The target was the YadA C-terminal domain-containing protein from Escherichia coli.

Target sequence: QQRQINENHEEMKRAAAQSAALAGLFQPYSVGKLNATAAVGGYSDRQAVAVGMGYRFNEQAAAKAGTAFSDGDVSWNVGVNWEF

Starting minibinder: DEDHSGSISLWISGNETVGDDEEDIEEIVEKMAEAFEEALIEVFKQVKDSPKKFKKMLNQLKQIVKDLEDDASEEMKILVKVLKKAIKKAEAMQ

Predicted starting complex, target first:
């Protein structure tokens, strides 16, 4: 019904803000250092905060992970980059 | 072929409804660790047609574990555990 449509729209706005926040987290640059990053993302009238950590193993390989928060919802991602 | 700079980037993501319960946070961390392992395995799959690249990555991953194994923070222990699982699975793919 109308109430469920509204709730679905709010969930989509929060998820979009979370994705925007995660996209703003920086990658690890220096080899051998654990980095910590944070970003804010928005969509429409919603905002999310993301925090993340990353580690560059060497010139060829790095990983990062992040979480983004908005009112009771969490999005997360993990990523790897490997250069051959 | 033109854009094969020799780089592979993979991301795995999820979304959860979370209360303040410590059990919920631990579950998210477990899902992220599993996703990280899966991302590493997918990189191995993408290079398995090149045994040279596959073996090179496997050896590099083993060296990374050696370098990190004695740095015993909890975050590094989780990371090392994931890397070791990925090594084991990649060896089974050979």
């Amino acid at each position: 019904q109308q109430r469920q449509i509204n709730e679905n729209h709010e969930e989509m706005k929060r998820a979009a803000a979370q994705s925007a926040a995660l996209a703003g987290l920086f990658q690890p640059y220096s080899v051998g250092k654990l980095n910590a990053t944070a970003a804010v993302g928005g969509y429409s009238d919603r905002q999310a905060v993301a925090v993340g950590m990353g580690y560059r193993f060497n010139e060829q390989a790095a990983a990062k992970a992040g979480t983004a928060f908005s009112d009771g919802d969490v999005s997360w991602n993990v990523g790897v980059n490997w250069e051959f | 072929d033109e854009d094969h700079s020799g780089s592979i980037s993979l991301w795995i993501s999820g979304n959860e409804t979370v209360g303040d319960d410590e059990e919920d946070i631990e579950e998210i961390v477990e899902k992220m660790a599993e996703a990280f392992e899966e991302a590493l395995i997918e990189v191995f799959k993408q290079v398995k047609d090149s045994p040279k690249k596959f073996k090179k990555m496997l050896n590099q991953l083993k060296q990374i574990v050696k370098d990190l194994e004695d740095d015993a923070s909890e975050e590094m222990k989780i990371l090392v555990k994931v890397l070791k699982k990925a090594i084991k699975k990649a060896e089974a793919m050979q």

All structures and changes in binding described here were computed, and none was checked by experiment.

## Step 1: E16R

E16R weakened the modelled interaction. In the binder's strand, Glu16 had paired its backbone with target Val74 and hydrogen-bonded to target Trp76. Arginine kept the pairing but lost the Trp76 bond, probably because it cannot accept a hydrogen bond from the indole ring as glutamate can. Binder Val18 also lost its backbone bond to target Gly72. The starting sequence remained the working design.

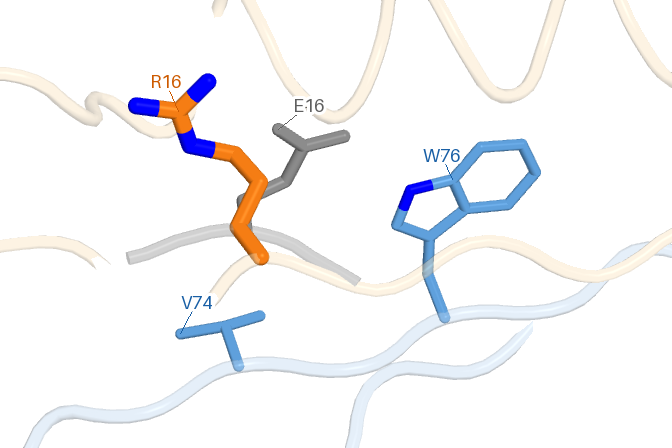
E16R beside target Val74 and Trp76, with the old side chain in gray, the new one in orange and target residues in blue. Each close-up shows one of several predicted models, with close polar atoms joined by dashes; a bond that most other predictions lack is treated as absent in the text.

## Step 2: M57Y

With M57Y, the modelled interaction became much weaker. Met57, in the binder's second helix, had rested against target Trp82 and Phe84. The tyrosine variant could not be placed reliably on the target, so its contacts were unknown. A rigid ring may not fit where flexible methionine did, and Met57 stayed.

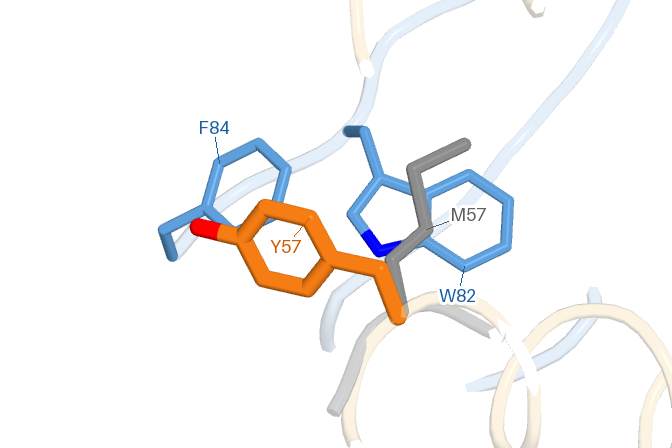
M57Y laid onto the earlier design's pose, with target Trp82 and Phe84.

## Step 3: L40F

L40F strengthened the modelled interaction and entered the working design. Phenylalanine touched target Val80 from the binder's first helix, just as leucine had. Nearby, binder Phe36 gained contacts with target Lys64 and Ala65, although binder Val43 lost target Phe84. The larger side chain may have helped the helix settle against this hydrophobic surface.

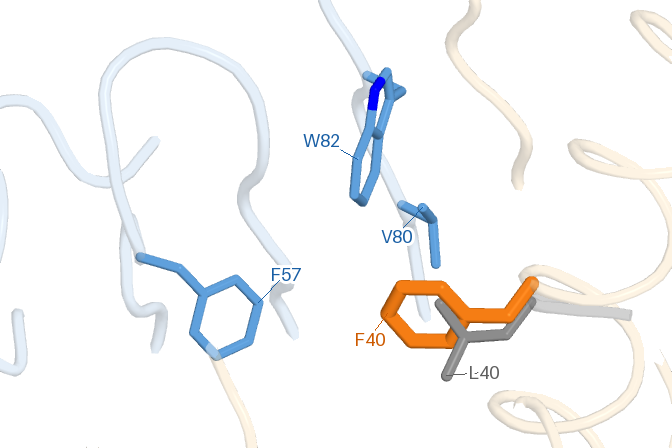
L40F with target Phe57, Val80 and Trp82.

## Step 4: G14D

The modelled interaction got weaker with G14D, which was dropped. Gly14, in the binder's strand, had paired with the backbone of target Trp76. Aspartate preserved that pairing and added side-chain contact, but binder Glu16 lost its hydrogen bond to the same tryptophan. Having no side chain here probably left useful room for the ring.

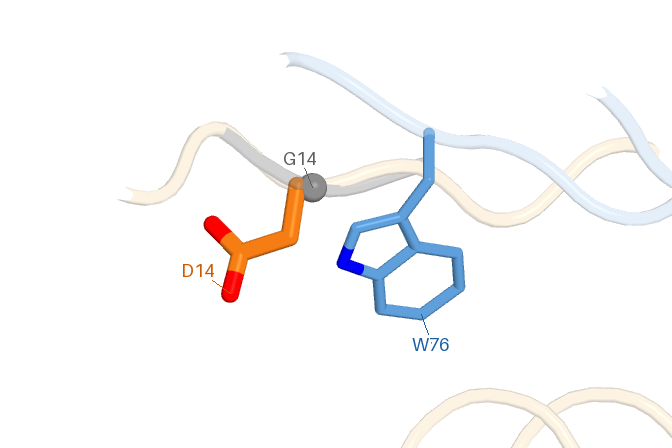
G14D next to target Trp76.

## Step 5: M32E

M32E also made the modelled interaction weaker. From the binder's first helix, Met32 had stretched across target Ala65, Thr67, Trp76 and Val78. Glutamate formed a hydrogen bond to Thr67 and still touched Trp76 and Val78, but lost Ala65. The new bond probably could not repay the cost of placing a charge in a largely nonpolar patch, and methionine was retained.

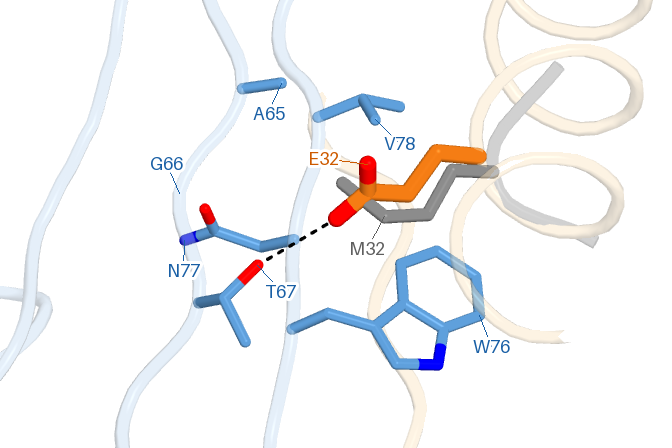
M32E among target Ala65, Thr67, Trp76 and Val78.

## Step 6: E16R

E16R, now on the design carrying Phe40, again weakened the modelled interaction and was discarded. Arginine held the backbone pairing with target Val74 and gave up the hydrogen bond to target Trp76. This time binder Val18 kept its backbone bond, making the Trp76 bond the likelier explanation for both results.

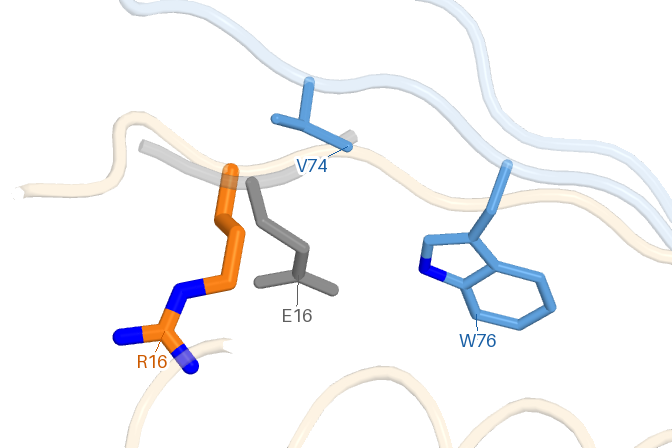
E16R with target Val74 and Trp76.

## Step 7: L10I

After L10I, the modelled interaction was stronger, and the mutation was carried forward. Both leucine and isoleucine joined the binder's strand to target Val80 through the backbone, so the direct contacts did not explain the gain. Isoleucine's beta-branched side chain favors strand geometry and may have steadied the pairing. Binder Phe40 also reached target Phe57, while binder Leu61 lost touch with target Trp82.

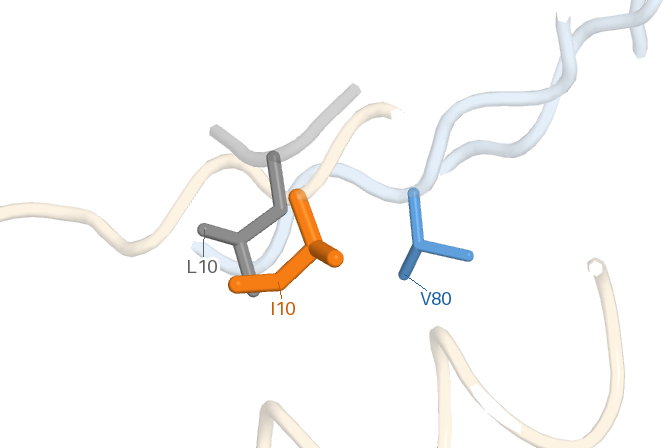
L10I opposite target Val80.

## Step 8: L68I

L68I left the modelled interaction about the same and was not kept. Leu68, in the binder's second helix, had touched target Tyr55 and Phe57, whereas isoleucine reached only Tyr55. Meanwhile, binder Leu61 regained target Trp82. This aromatic patch appeared to tolerate a small change in hydrophobic shape.

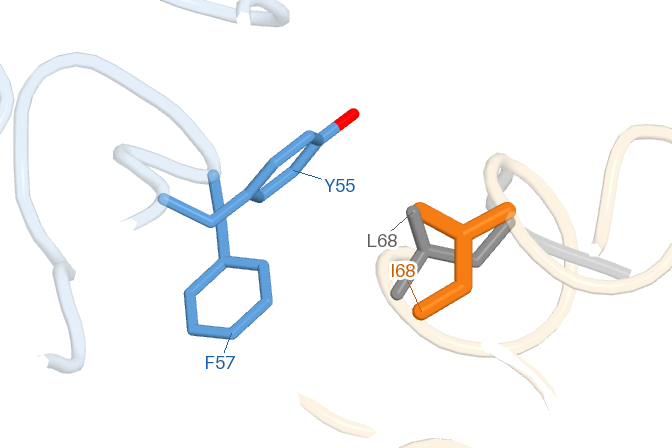
L68I against target Tyr55 and Phe57.

## Step 9: F36H

F36H made little difference to the modelled interaction. Phe36, in the binder's first helix, had covered target Ala63, Lys64, Ala65, Val78 and Val80. Histidine retained the packing with Ala65 and Val78 and hydrogen-bonded to the Lys64 backbone. That bond may have offset the reduced nonpolar contact, suggesting that phenylalanine was not essential. The working design was unchanged.

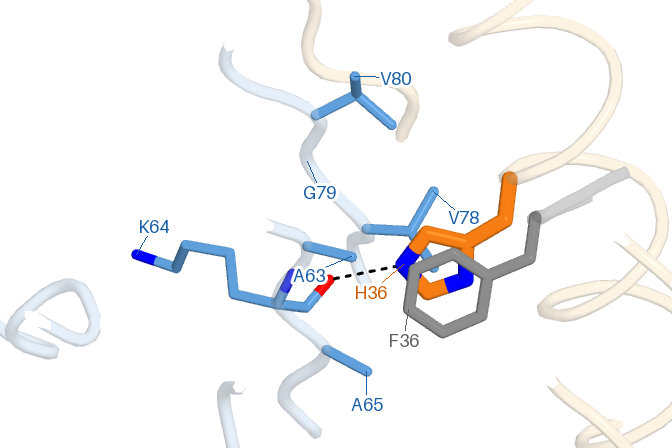
F36H near target Ala63, Lys64, Ala65, Val78 and Val80.

## Step 10: M57V

The modelled interaction held steady with M57V, which was not adopted. Valine touched target Trp82 and Phe84 from the binder's second helix, as methionine had. Set beside the tyrosine result, this suggested that a small aliphatic side chain was enough and that space here was limited.

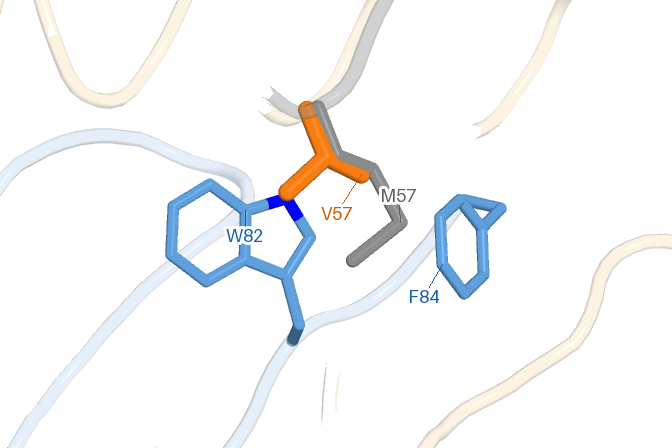
M57V with target Trp82 and Phe84.

## Step 11: N15L

N15L produced no clear change in the modelled interaction. Asn15, in the binder's strand, had hydrogen-bonded to target Gln18, Ser75 and the Val74 backbone. Leucine lost those bonds and simply lay against Ser75. They may have been worth little overall, since polar groups can bond to water instead. Asn15 stayed in the working design.

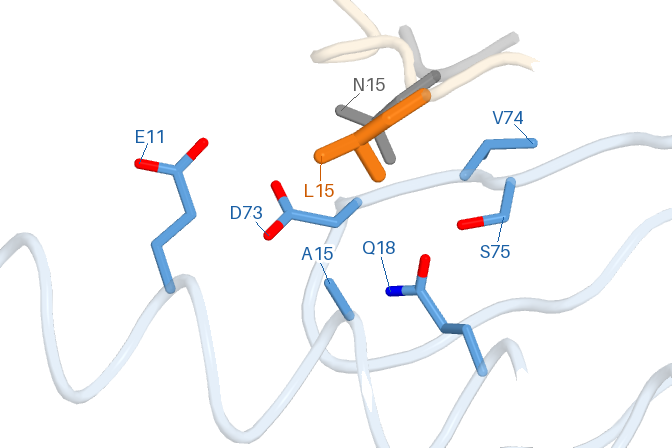
N15L near target Gln18, Val74 and Ser75.

## Step 12: T17V+Q60M

Together, T17V+Q60M left the modelled interaction much as it was, and neither was kept. Position 17, in the binder's strand, only grazed target Gly72 and Asp73 with either side chain. In the second helix, binder Gln60 had touched and hydrogen-bonded to target Trp82. Methionine traded that bond for wider contact, spanning the target's own Gln60, Ala61 and Trp82. The separate effects of the mutations were unknown.

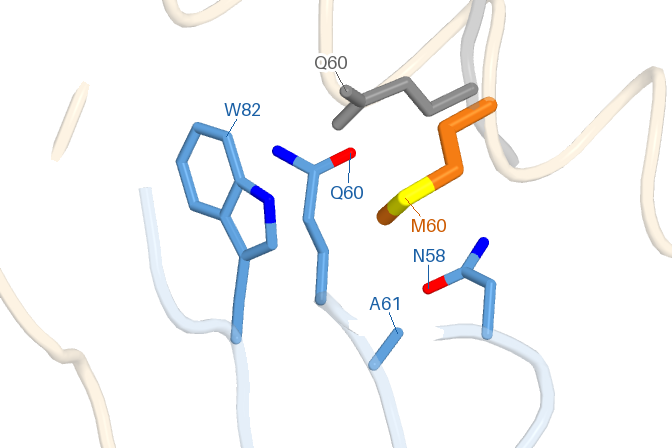
Q60M with target Asn58, Gln60, Ala61 and Trp82.

## Step 13: I12D

I12D weakened the modelled interaction, so isoleucine stayed. Aspartate preserved the binder strand's backbone pairing with target Val78, but binder Glu16 lost its bond to target Trp76. Aspartate is a poor strand former, and its charge probably sat badly beside these hydrophobic residues.

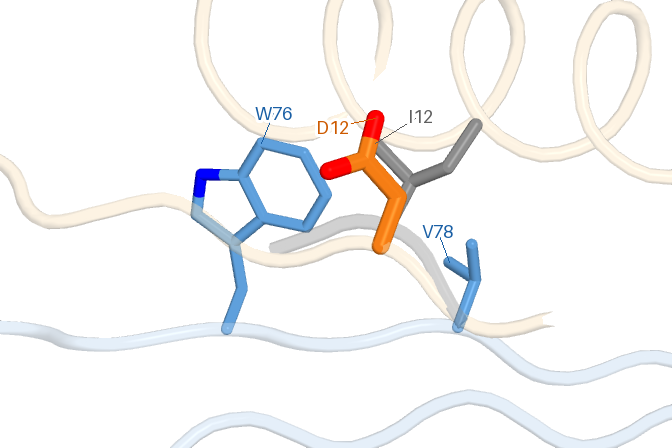
I12D beside target Trp76 and Val78.

## Step 14: S7T

With S7T, the modelled interaction was essentially unchanged, and serine was retained. Near the start of the binder's strand, both residues only brushed the target stretch from Asn81 to Phe84. Binder Val47 and Met57 lost contact with target Phe84 at no evident cost.

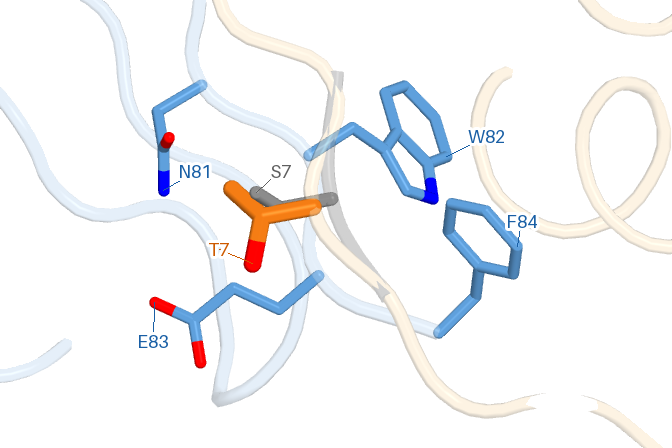
S7T alongside target Asn81, Trp82, Glu83 and Phe84.

## Step 15: K53V

K53V neither strengthened nor weakened the modelled interaction appreciably. Lys53, in the binder's second helix, had scarcely reached target Phe84, while valine packed against it. Extra contact at the target's very end may have been too peripheral to matter, and the mutation was set aside.

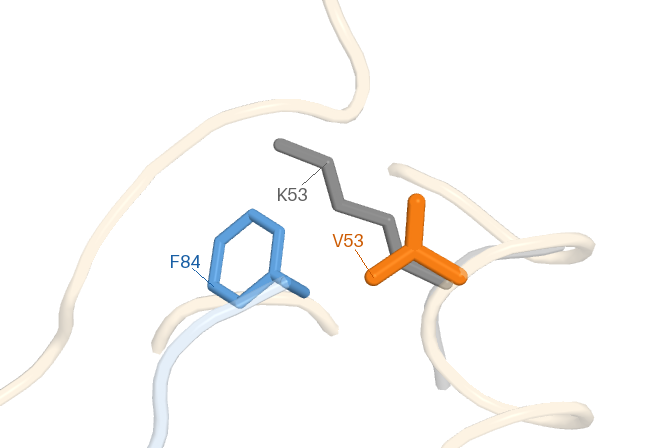
K53V next to target Phe84.

## Step 16: S9N+F36L

S9N+F36L made the modelled interaction stronger, and both joined the working design. In the binder's strand, Asn9 hydrogen-bonded to target Asn81, as serine had. In the first helix, Leu36 kept only target Val78 from phenylalanine's broad footprint. However, binder Phe40 gained target Ala63, binder Val43 gained target Val80, and binder Leu83 reached target Phe57. The smaller leucine may have let its neighbors settle closer, but neither mutation was tested alone, so neither could take the credit.

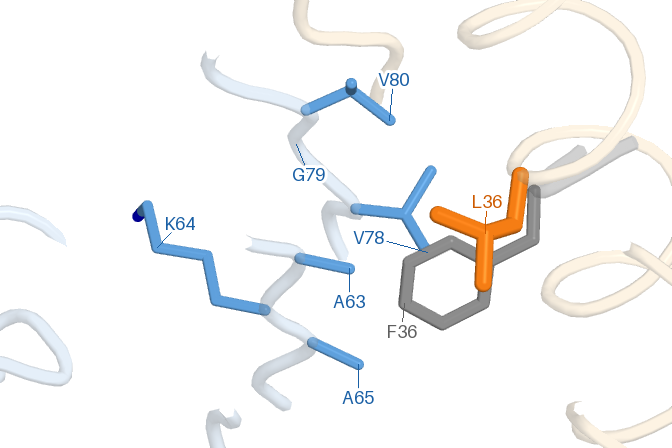
F36L with target Ala63, Lys64, Ala65, Val78 and Val80.

## Step 17: V43R+M57F

The modelled interaction became far weaker with V43R+M57F, and both were discarded. Binder Val43, in the first helix, had touched target Val80 and Trp82, while binder Met57 lay against Trp82 and Phe84. No dependable binding arrangement emerged for the variant. Arginine could have brought charge into a hydrophobic cluster, and phenylalanine could have crowded it as tyrosine may have done. Either or both might have been responsible.

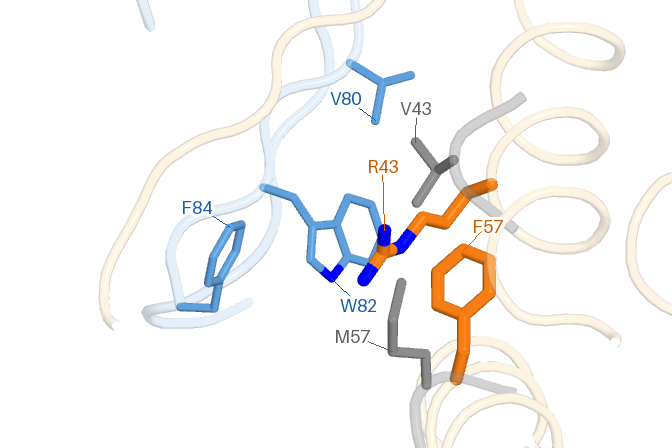
V43R+M57F with target Val80, Trp82 and Phe84.

## The overall design

The best design came from step 16 and carried S9N+L10I+F36L+L40F. Its modelled interaction was far stronger than that of the starting design, and its interface was predicted with confidence.

Final sequence: DEDHSGSINIWISGNETVGDDEEDIEEIVEKMAEALEEAFIEVFKQVKDSPKKFKKMLNQLKQIVKDLEDDASEEMKILVKVLKKAIKKAEAMQ

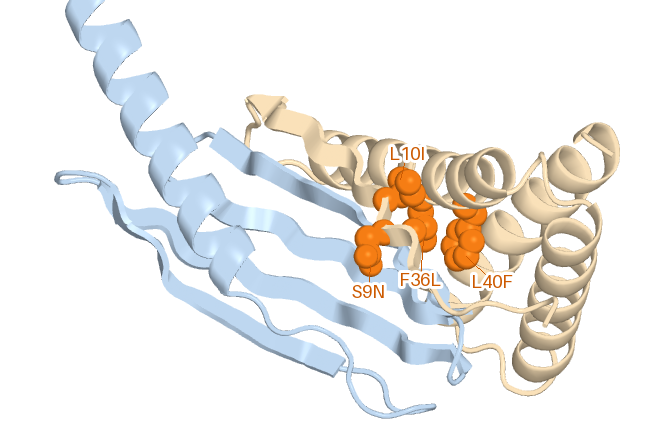
The whole final complex, with the target in pale blue, the binder in pale orange and side chains that differ from the start as orange spheres.

## What this target wants

The predictions favored a binder strand, with backbone bonds from Gly6 to Val18, running antiparallel to the target from Phe84 to Gly72. Within that strand, the preferred choices were beta-branched isoleucine at 10, hydrophobic isoleucine at 12, glycine at 14, and glutamate at 16 to hydrogen-bond with target Trp76.

They also favored nonpolar helix faces covering the target's sheet. Binder Met32 lay over target Trp76 and Val78, and binder Phe40 and Val43 over target Val80 and Trp82. Binder position 57 suited methionine or valine against target Trp82 and Phe84, while binder Ile64, Leu68, Met76, Leu79 and Leu83 covered the patch formed by target Tyr55 and Phe57. Leu36 was favored in combination with Asn9, and binder positions 7, 15, 53 and 68 tolerated the substitutions tried.

The predictions argued against acidic side chains at binder positions 12, 14 and 32, arginine at 16, and tyrosine at 57, as well as Phe57 combined with Arg43. An added hydrogen bond or contact was not enough by itself to improve predicted binding.